Scientist: The target is a glycolipid-binding domain-containing protein from Paenibacillaceae, possibly just one domain of it, and the binder is a helical miniprotein of 65 residues.

The target sequence is: MLPADMVWRPSTGIGYEHVKVREENNQILIDSIVIGSQNTNDIFRVKYDIVLDKSWVTRAVAIRYLGEDQVLRLSSDGNGIWKDEQGQVIPELSGCVDIDLSCTSFTNTLPINRLSYEPLQQQEIQVVYISAADLSYKQVEQNYTLLESGKESSVFRYQSGNFTENITVDSNGIVVLYPNLFYREMGPDAR

The starting binder is: MQEILERARAFLRESKESGDESPEEALERAEDLYDEYVEENPNMGYKMADQLLFFLFQIFNQYFS

Co-folded model of the target and the binder:
């Protein structure tokens, strides 16, 4: 059972992310507002929406700065074909299934819940990496390895380029701790 | 990260007040600072680097928008 509301905080600075989850029409709908600042004069406000199918495959994403007209919208057939808002295929994204948004750790959940992992099995994936800094996107190779699996939490090794980090997820596969970057402050009620 | 953001704020403010640089030249210096920092921190992940870049752009726009 997916939690309806979750909150993350950045490990440094001031910030807040609220993710709302809804399940409608055999889809998982993710709606989030991200507010962040490294000082009192520079505050970003980002909204993103994600449409997933019931297998956690990304079908659409929209991301925007609140109070601005610009929106990045991408859609996918779920089999590696991505299109822009005008319906044009984006060839450089061919083969990507998941997205990864720079402003959140929630999207690290996507490949964790979509794929099955044997203990210590590394899964290499291609993701649509979307920068909240300028709403640009590119294909990025990432690796996820299940390191520990417990009843209430699991640990995955995340790797991209020279970066590696151990991400903790809850029993629903949703990120609880991305060390030194984000942590979940409010999550599912165990009831 | 706060130290490098304060360096950027200082030189962008000075650039705006002096008028000795075009906005394009000031932006290039901010981007050079970003590149230098990323090069000096090779194990920094994409999300941390993106946060730095985002705040550098916000500071630049504060003075040159």
């Amino acid at each position: 059972m997916l939690p309806a509301d979750m909150v993350w905080r950045p490990s440094t600075g001031i910030g807040y992310e609220h993710v709302k989850v809804r399940e409608e029409n055999n889809q998982i709908l993710i709606d989030s507002i991200v507010i962040g600042s490294q000082n009192t004069n520079d505050i970003f406000r980002v909204k993103y929406d994600i449409v997933l199918d019931k297998s956690w495959v990304t079908r659409a994403v929209a991301i925007r700065y609140l109070g601005e007209d610009q929106v990045l919208r991408l859609s996918s057939d779920g089999n590696g074909i991505w299109k822009d808002e005008q319906g044009q295929v984006i060839p450089e994204l061919s083969g990507c299934v998941d997205i990864d948004l720079s402003c959140t750790s929630f999207t690290n959940t996507l490949p964790i819940n979509r794929l099955s992992y044997e203990p210590l099995q590394q899964q290499e994936i291609q993701v649509v990496y979307i920068s909240a800094a300028d709403l640009s996107y590119k294909q990025v190779e990432q690796n996820y390895t299940l390191l520990e699996s417990g009843k209430e939490s699991s640990v995955f090794r995340y790797q991209s380029g020279n970066f590696t980090e151990n991400i903790t997820v809850d029993s629903n596969g949703i990120v609880v701790l991305y060390p030194n970057l984000f942590y979940r402050e409010m999550g599912p009620d165990a009831r | 990260m706060q130290e490098i953001l304060e360096r950027a704020r200082a030189f962008l403010r000075e650039s705006k007040e002096s008028g000795d640089e075009s906005p394009e030249e000031a932006l290039e210096r901010a981007e050079d600072l970003y590149d230098e920092y990323v090069e000096e921190n090779p194990n920094m992940g994409y999300k941390m680097a993106d946060q730095l870049l985002f705040f550098l752009f916000q500071i630049f726009n504060q003075y040159f928008s």

What is the site like?

Colleague: It combines strands, loops and a little helix, with a mixture of aromatic, small and polar side chains. All the structures and binding outcomes here come from computer prediction, not from measurement.

Scientist: The first change is Asp50Leu, in the binder's third helix. What would you anticipate for binding?

Colleague: The starting design has no dependable placement on the target, so its residues have no known partners. The prediction is a decline, and the variant is just as hard to place. Leucine trades a charge for a hydrocarbon, but there are no reliable contacts to explain the result.

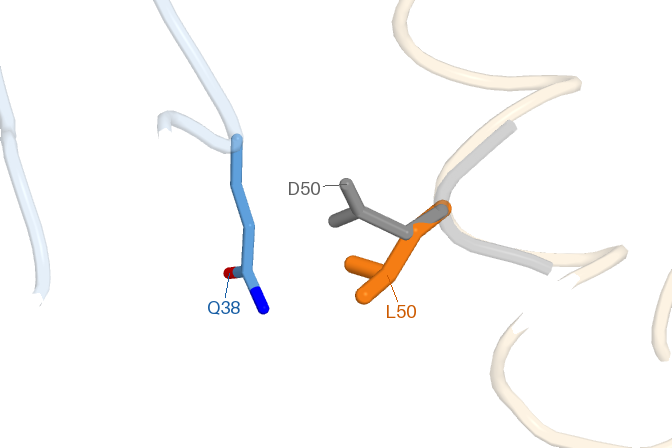
Asp50Leu near target Gln38, with the old binder overlaid on the variant's pose; in close-ups, old side chains are gray, new ones orange and target residues blue. Only one of the repeated predictions is pictured each time, with dashes for its possible hydrogen bonds; the text goes by what most predictions agree on, which may be fewer bonds.

Scientist: Is a variant with Phe54Trp and Gln62Ala, both in that helix, worse than the incumbent, our best design so far?

Colleague: Yes, it is predicted to be worse, and its position stays uncertain. One change enlarges an aromatic ring and the other removes an amide, and their effects cannot be separated.

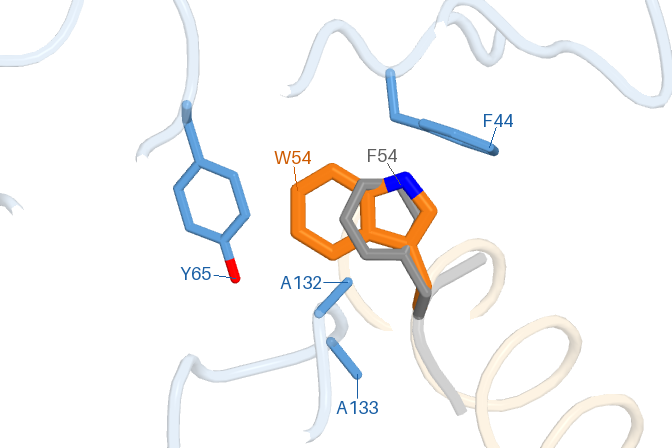
Phe54Trp with target Phe44, Tyr65, Ala132 and Ala133.

Scientist: Is Ile59Asn, also in the third helix, harmful or helpful to the complex?

Colleague: Harmful, in the prediction, with no clear binding mode emerging. Asparagine is polar and a poor helix former, so it might weaken the helix or its packing.

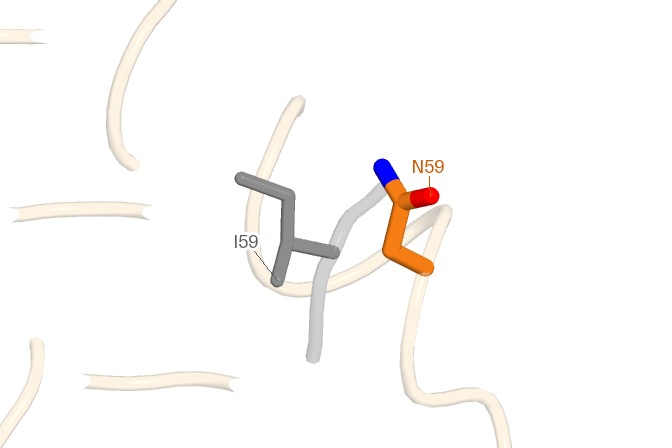
Ile59Asn, with the old binder overlaid on the variant's pose and no target residue near enough to draw.

Scientist: Take Arg9Thr in the first helix with Gln51Val in the third. Is the pair deleterious?

Colleague: Yes, it is computed to be deleterious, and the binder still finds no settled position. Both new side chains branch close to the backbone, which helices tend to disfavor, though either change could be responsible.

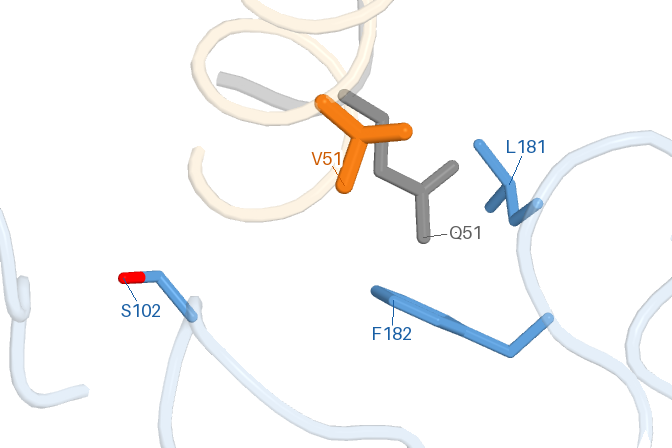
Gln51Val with target Ser102, Leu181 and Phe182, the old binder overlaid on the variant's pose.

Scientist: Now Gly45Glu, in the loop before the third helix, with Asp50Asn and Ile59Val. Would you tag that better, worse or a tie?

Colleague: The predicted tag is worse. The loop loses a flexible glycine, position 50 loses its charge and position 59 shrinks. With the docking still unresolved, I cannot say which matters.

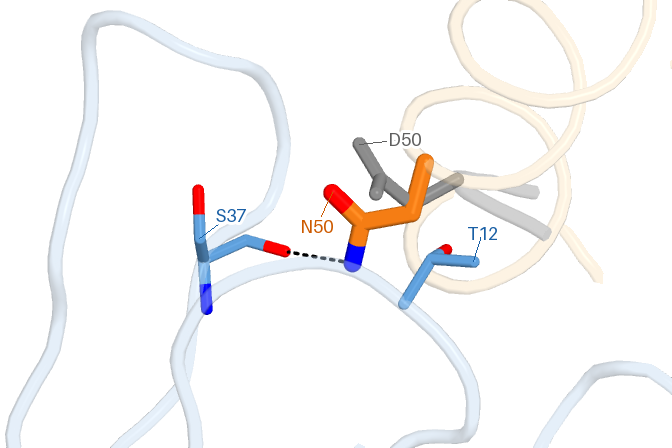
Asp50Asn with target Thr12 and Ser37, the old binder overlaid on the variant's pose.

Scientist: What would you expect from Gln58Glu alone, in the third helix?

Colleague: A decline in modelled binding, again without a trustworthy pose. The side chain keeps nearly the same shape, so the added negative charge is the likely cause.

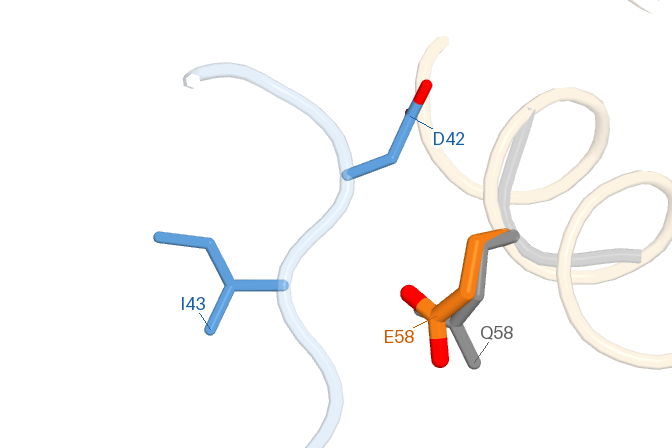
Gln58Glu with target Asp42 and Ile43.

Scientist: Does combining Asn43Ser in the loop with Met48Asn and Asp50Phe in the third helix do worse than the incumbent?

Colleague: Yes, the prediction is worse. The helix loses a hydrophobic side chain in one place and gains one nearby, but the placement is too uncertain to explain the loss.

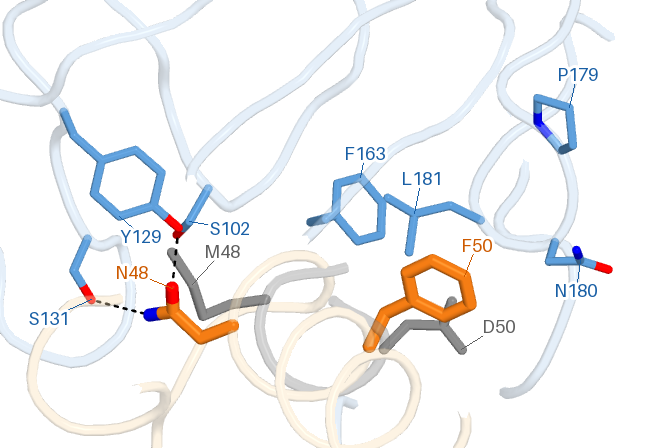
Asp50Phe and Met48Asn amid target Ser102, Tyr129, Ser131, Phe163 and Leu181, the old binder overlaid on the variant's pose.

Scientist: Do Asp50Asn and Phe54Ile together harm or help?

Colleague: They are predicted to harm, and no reliable interface appears. Every variant replacing Asp50 has fallen behind, which hints that aspartate is useful there, although only the leucine came without other changes.

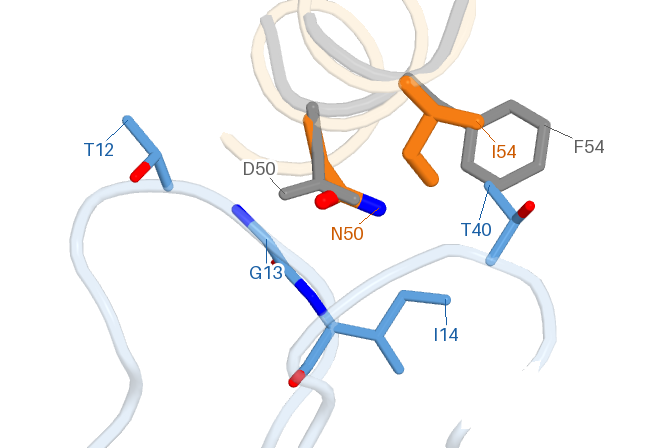
Asp50Asn and Phe54Ile with target Thr12, Gly13, Ile14 and Thr40, the old binder overlaid on the variant's pose.

Scientist: Phe57Tyr adds a hydroxyl to a ring in the third helix, which likewise has no assigned partner. Is it deleterious?

Colleague: No, it is predicted to be advantageous, and this variant becomes the incumbent. The binder now has a credible pose, with Tyr57 resting against target Ala133. The hydroxyl may suit a partly exposed position at the rim of the interface. It has no identified hydrogen bond to the target, though, so the contacts do not fully explain the gain.

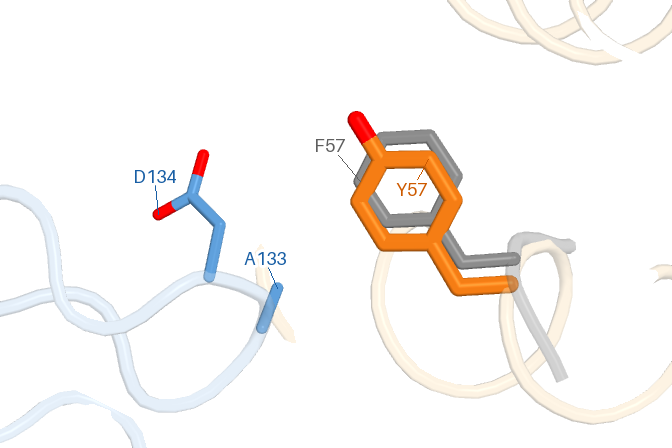
Phe57Tyr with target Ala133 and Asp134.

Scientist: Binder Tyr46, at the start of the third helix, lies against target Tyr129, Lys138 and Val140 and makes a backbone hydrogen bond to Tyr129. How would you tag Tyr46Met?

Colleague: Better, by prediction, so Met46 joins Tyr57 in the incumbent. It keeps the backbone bond and the packing on Tyr129 and Val140, but loses touch with Lys138. Elsewhere, binder Gln62 gains a hydrogen bond to target Asp42. Perhaps removing the bulky ring lets the helix seat more comfortably.

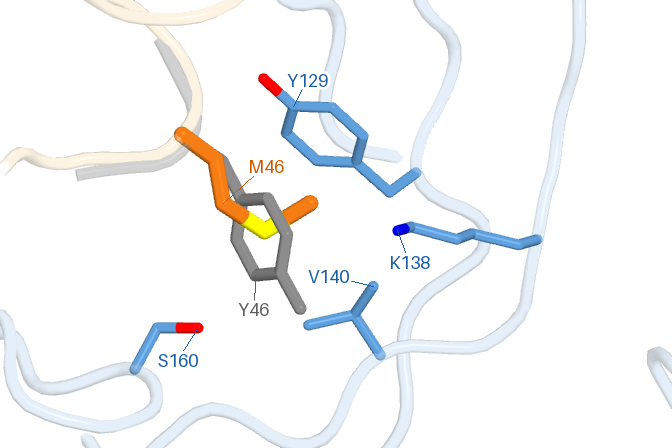
Tyr46Met with target Tyr129, Lys138, Val140 and Ser160.

Scientist: Next come Gln2Asp, Gly45Tyr and Phe55Met together. Gln2, in the first helix, only grazes target Gln38 and Asn39, and Gly45 just brushes Phe163. Phe55, in the third helix, sits against Ser37, Gln38, Asp42 and Phe44. What do you anticipate?

Colleague: A large predicted decline, and the pose becomes unreliable again. Tyrosine may crowd a spot that fits glycine, methionine may miss the packing of a flat ring, or aspartate may add unwelcome charge. This variant cannot distinguish those possibilities, and the incumbent stays.

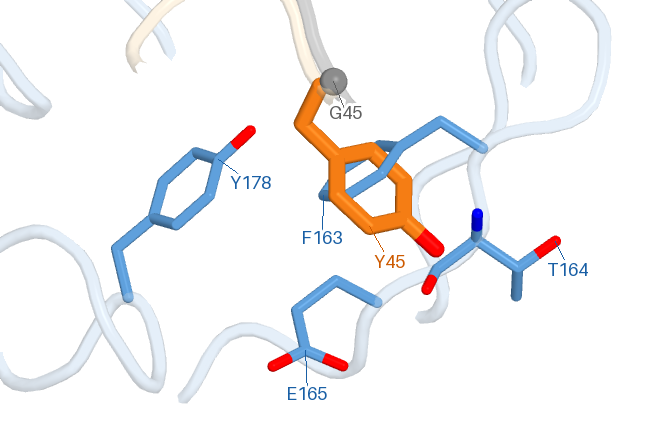
Gly45Tyr with target Phe163, Thr164, Glu165 and Tyr178, the variant overlaid on the earlier design's pose.

Scientist: Consider Phe54Met, Phe55His and Gln58Arg. Binder Phe54 contacts target Phe44, Tyr65 and Ala133, Phe55 has the partners just mentioned, and Gln58 only skims Asp42, Ile43 and Phe44. Is this variant worse than the incumbent?

Colleague: No, it is predicted to be far better, and all three changes carry forward. Met54 nestles against target Phe44, Cys103, Ala132 and Ala133. His55 keeps the old ring's neighbors and adds hydrogen bonds to the side chain and backbone of Asp42. Arg58 lies along Asp42, Ile43, Phe44 and Tyr65 and forms a salt bridge with Glu68.

Scientist: Why might that chemistry fit?

Colleague: This patch mixes aromatic and acidic residues. Histidine offers a ring that can also donate a hydrogen bond, and arginine offers a long packing surface with a positive tip. The acidic surroundings could also explain why Glu58 fares poorly. Still, no single change can take the credit, and the wider interface shifts. Binder Leu5 and Glu6 now meet target Thr40, and Gln51 bonds to the backbone of Ser102. Binder Arg9 and Gln62 lose their links to Asp42, and Lys47 loses a backbone bond to Tyr129.

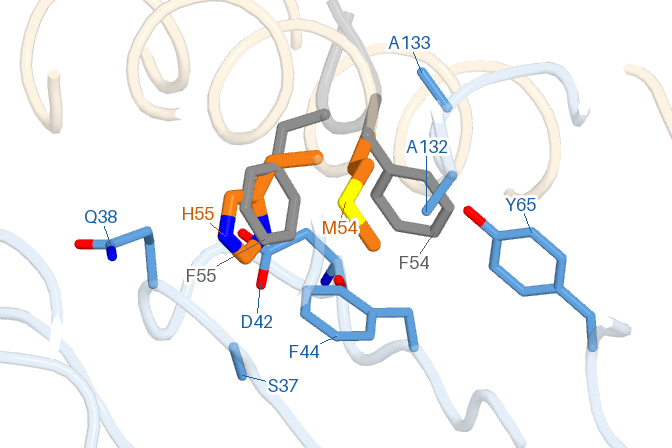
Phe55His and Phe54Met with target Ser37, Gln38, Asp42, Phe44, Tyr65, Ala132 and Ala133.

Scientist: Binder Arg9 now leans on target Thr40, and Gln62 on Asn41. Are Arg9Gln and Gln62His together harmful or helpful?

Colleague: Helpful, the prediction says, and both enter the incumbent. Gln9 stays on Thr40 and hydrogen bonds to the backbone and side chain of Asn41, while His62 keeps the packing on Asn41. Binder Tyr63 also gains a bond to Asn41 and Lys47 meets target Tyr178, while Met1 and Glu6 let go of Gln38 and Thr40, respectively. An amide can both donate and accept hydrogen bonds, which plausibly suits this polar loop, but the gain belongs to the pair.

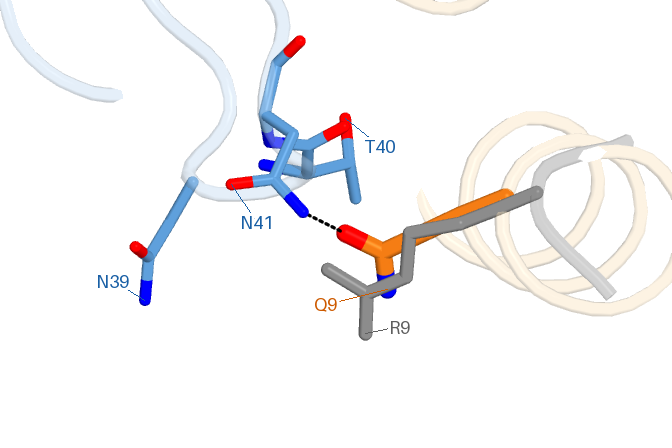
Arg9Gln with target Asn39, Thr40 and Asn41.

Scientist: Binder Gln51 has that hydrogen bond to the backbone of target Ser102. Is Gln51Ile deleterious?

Colleague: No, it is predicted to be about neutral, so the incumbent keeps glutamine. Isoleucine gives up the bond and packs against target Leu181 and Phe182 instead. Binder Met1 regains Gln38, and Lys47 loses Tyr178. The hydrophobic contact seems to roughly repay what is lost.

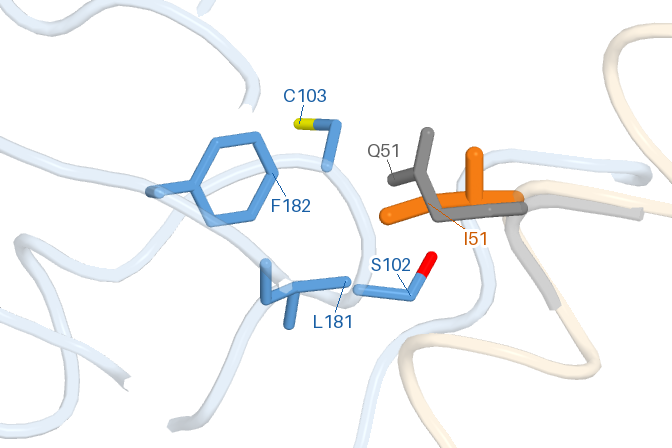
Gln51Ile with target Ser102, Cys103, Leu181 and Phe182.

Scientist: Binder Met46 touches target Tyr129 and Val140, with its backbone bond to Tyr129. Is Met46Ala better, worse or a tie?

Colleague: A predicted tie, and methionine stays. Alanine loses Val140 but keeps both the bond and the packing with Tyr129. Since tyrosine, methionine and alanine all make that bond, this position probably depends more on backbone placement than on a large side chain.

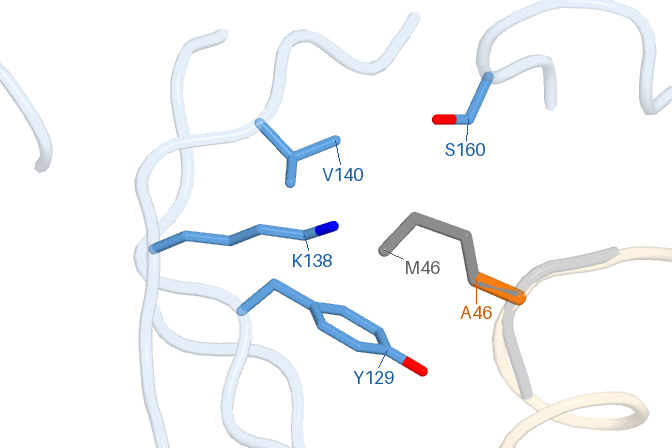
Met46Ala with target Tyr129, Lys138, Val140 and Ser160.

Scientist: Which design comes out best overall?

Colleague: The one carrying Arg9Gln, Tyr46Met, Phe54Met, Phe55His, Phe57Tyr, Gln58Arg and Gln62His. Its predicted binding is far better than the start's, and its interface is modelled with confidence.

Its sequence is: MQEILERAQAFLRESKESGDESPEEALERAEDLYDEYVEENPNMGMKMADQLLMHLYRIFNHYFS

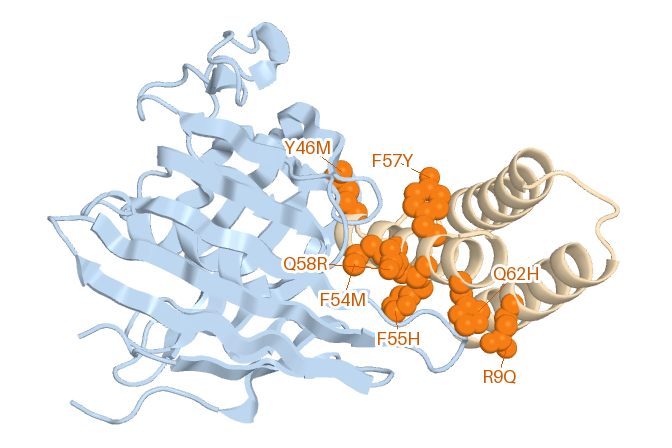
The whole final complex, with the target pale blue, the binder pale orange and side chains that differ from the start as orange spheres.

Scientist: So what does this target want from a binder?

Colleague: The predictions favor an interface carried mainly by the binder's third helix. At one end, Lys47 forms a salt bridge with target Asp100 and hydrogen bonds to Asn108 and the backbones of Leu101 and Thr104, though it is never varied. Binder Asp50 bonds to target Ser102, Tyr129 and Ser131, which may explain why its replacements fare poorly. Position 46 accepts methionine or alanine, and position 51 either glutamine or isoleucine.

In the middle, they favor hydrophobic packing from Leu53, Met54 and Tyr57 around target Ala133, together with a hydrogen-bonding ring at 55 for Asp42 and a long positive side chain at 58 for Glu68. The target's loop around Thr40 and Asn41 takes packing from binder Leu5, Ile59 and His62, and hydrogen bonds from Gln9 and Tyr63.

They disfavor leucine at 50, glutamate at 58 and asparagine at 59, although those comparisons involve designs with no reliable pose. The steepest predicted loss comes from combining Asp2, Tyr45 and Met55, so that set is one to avoid.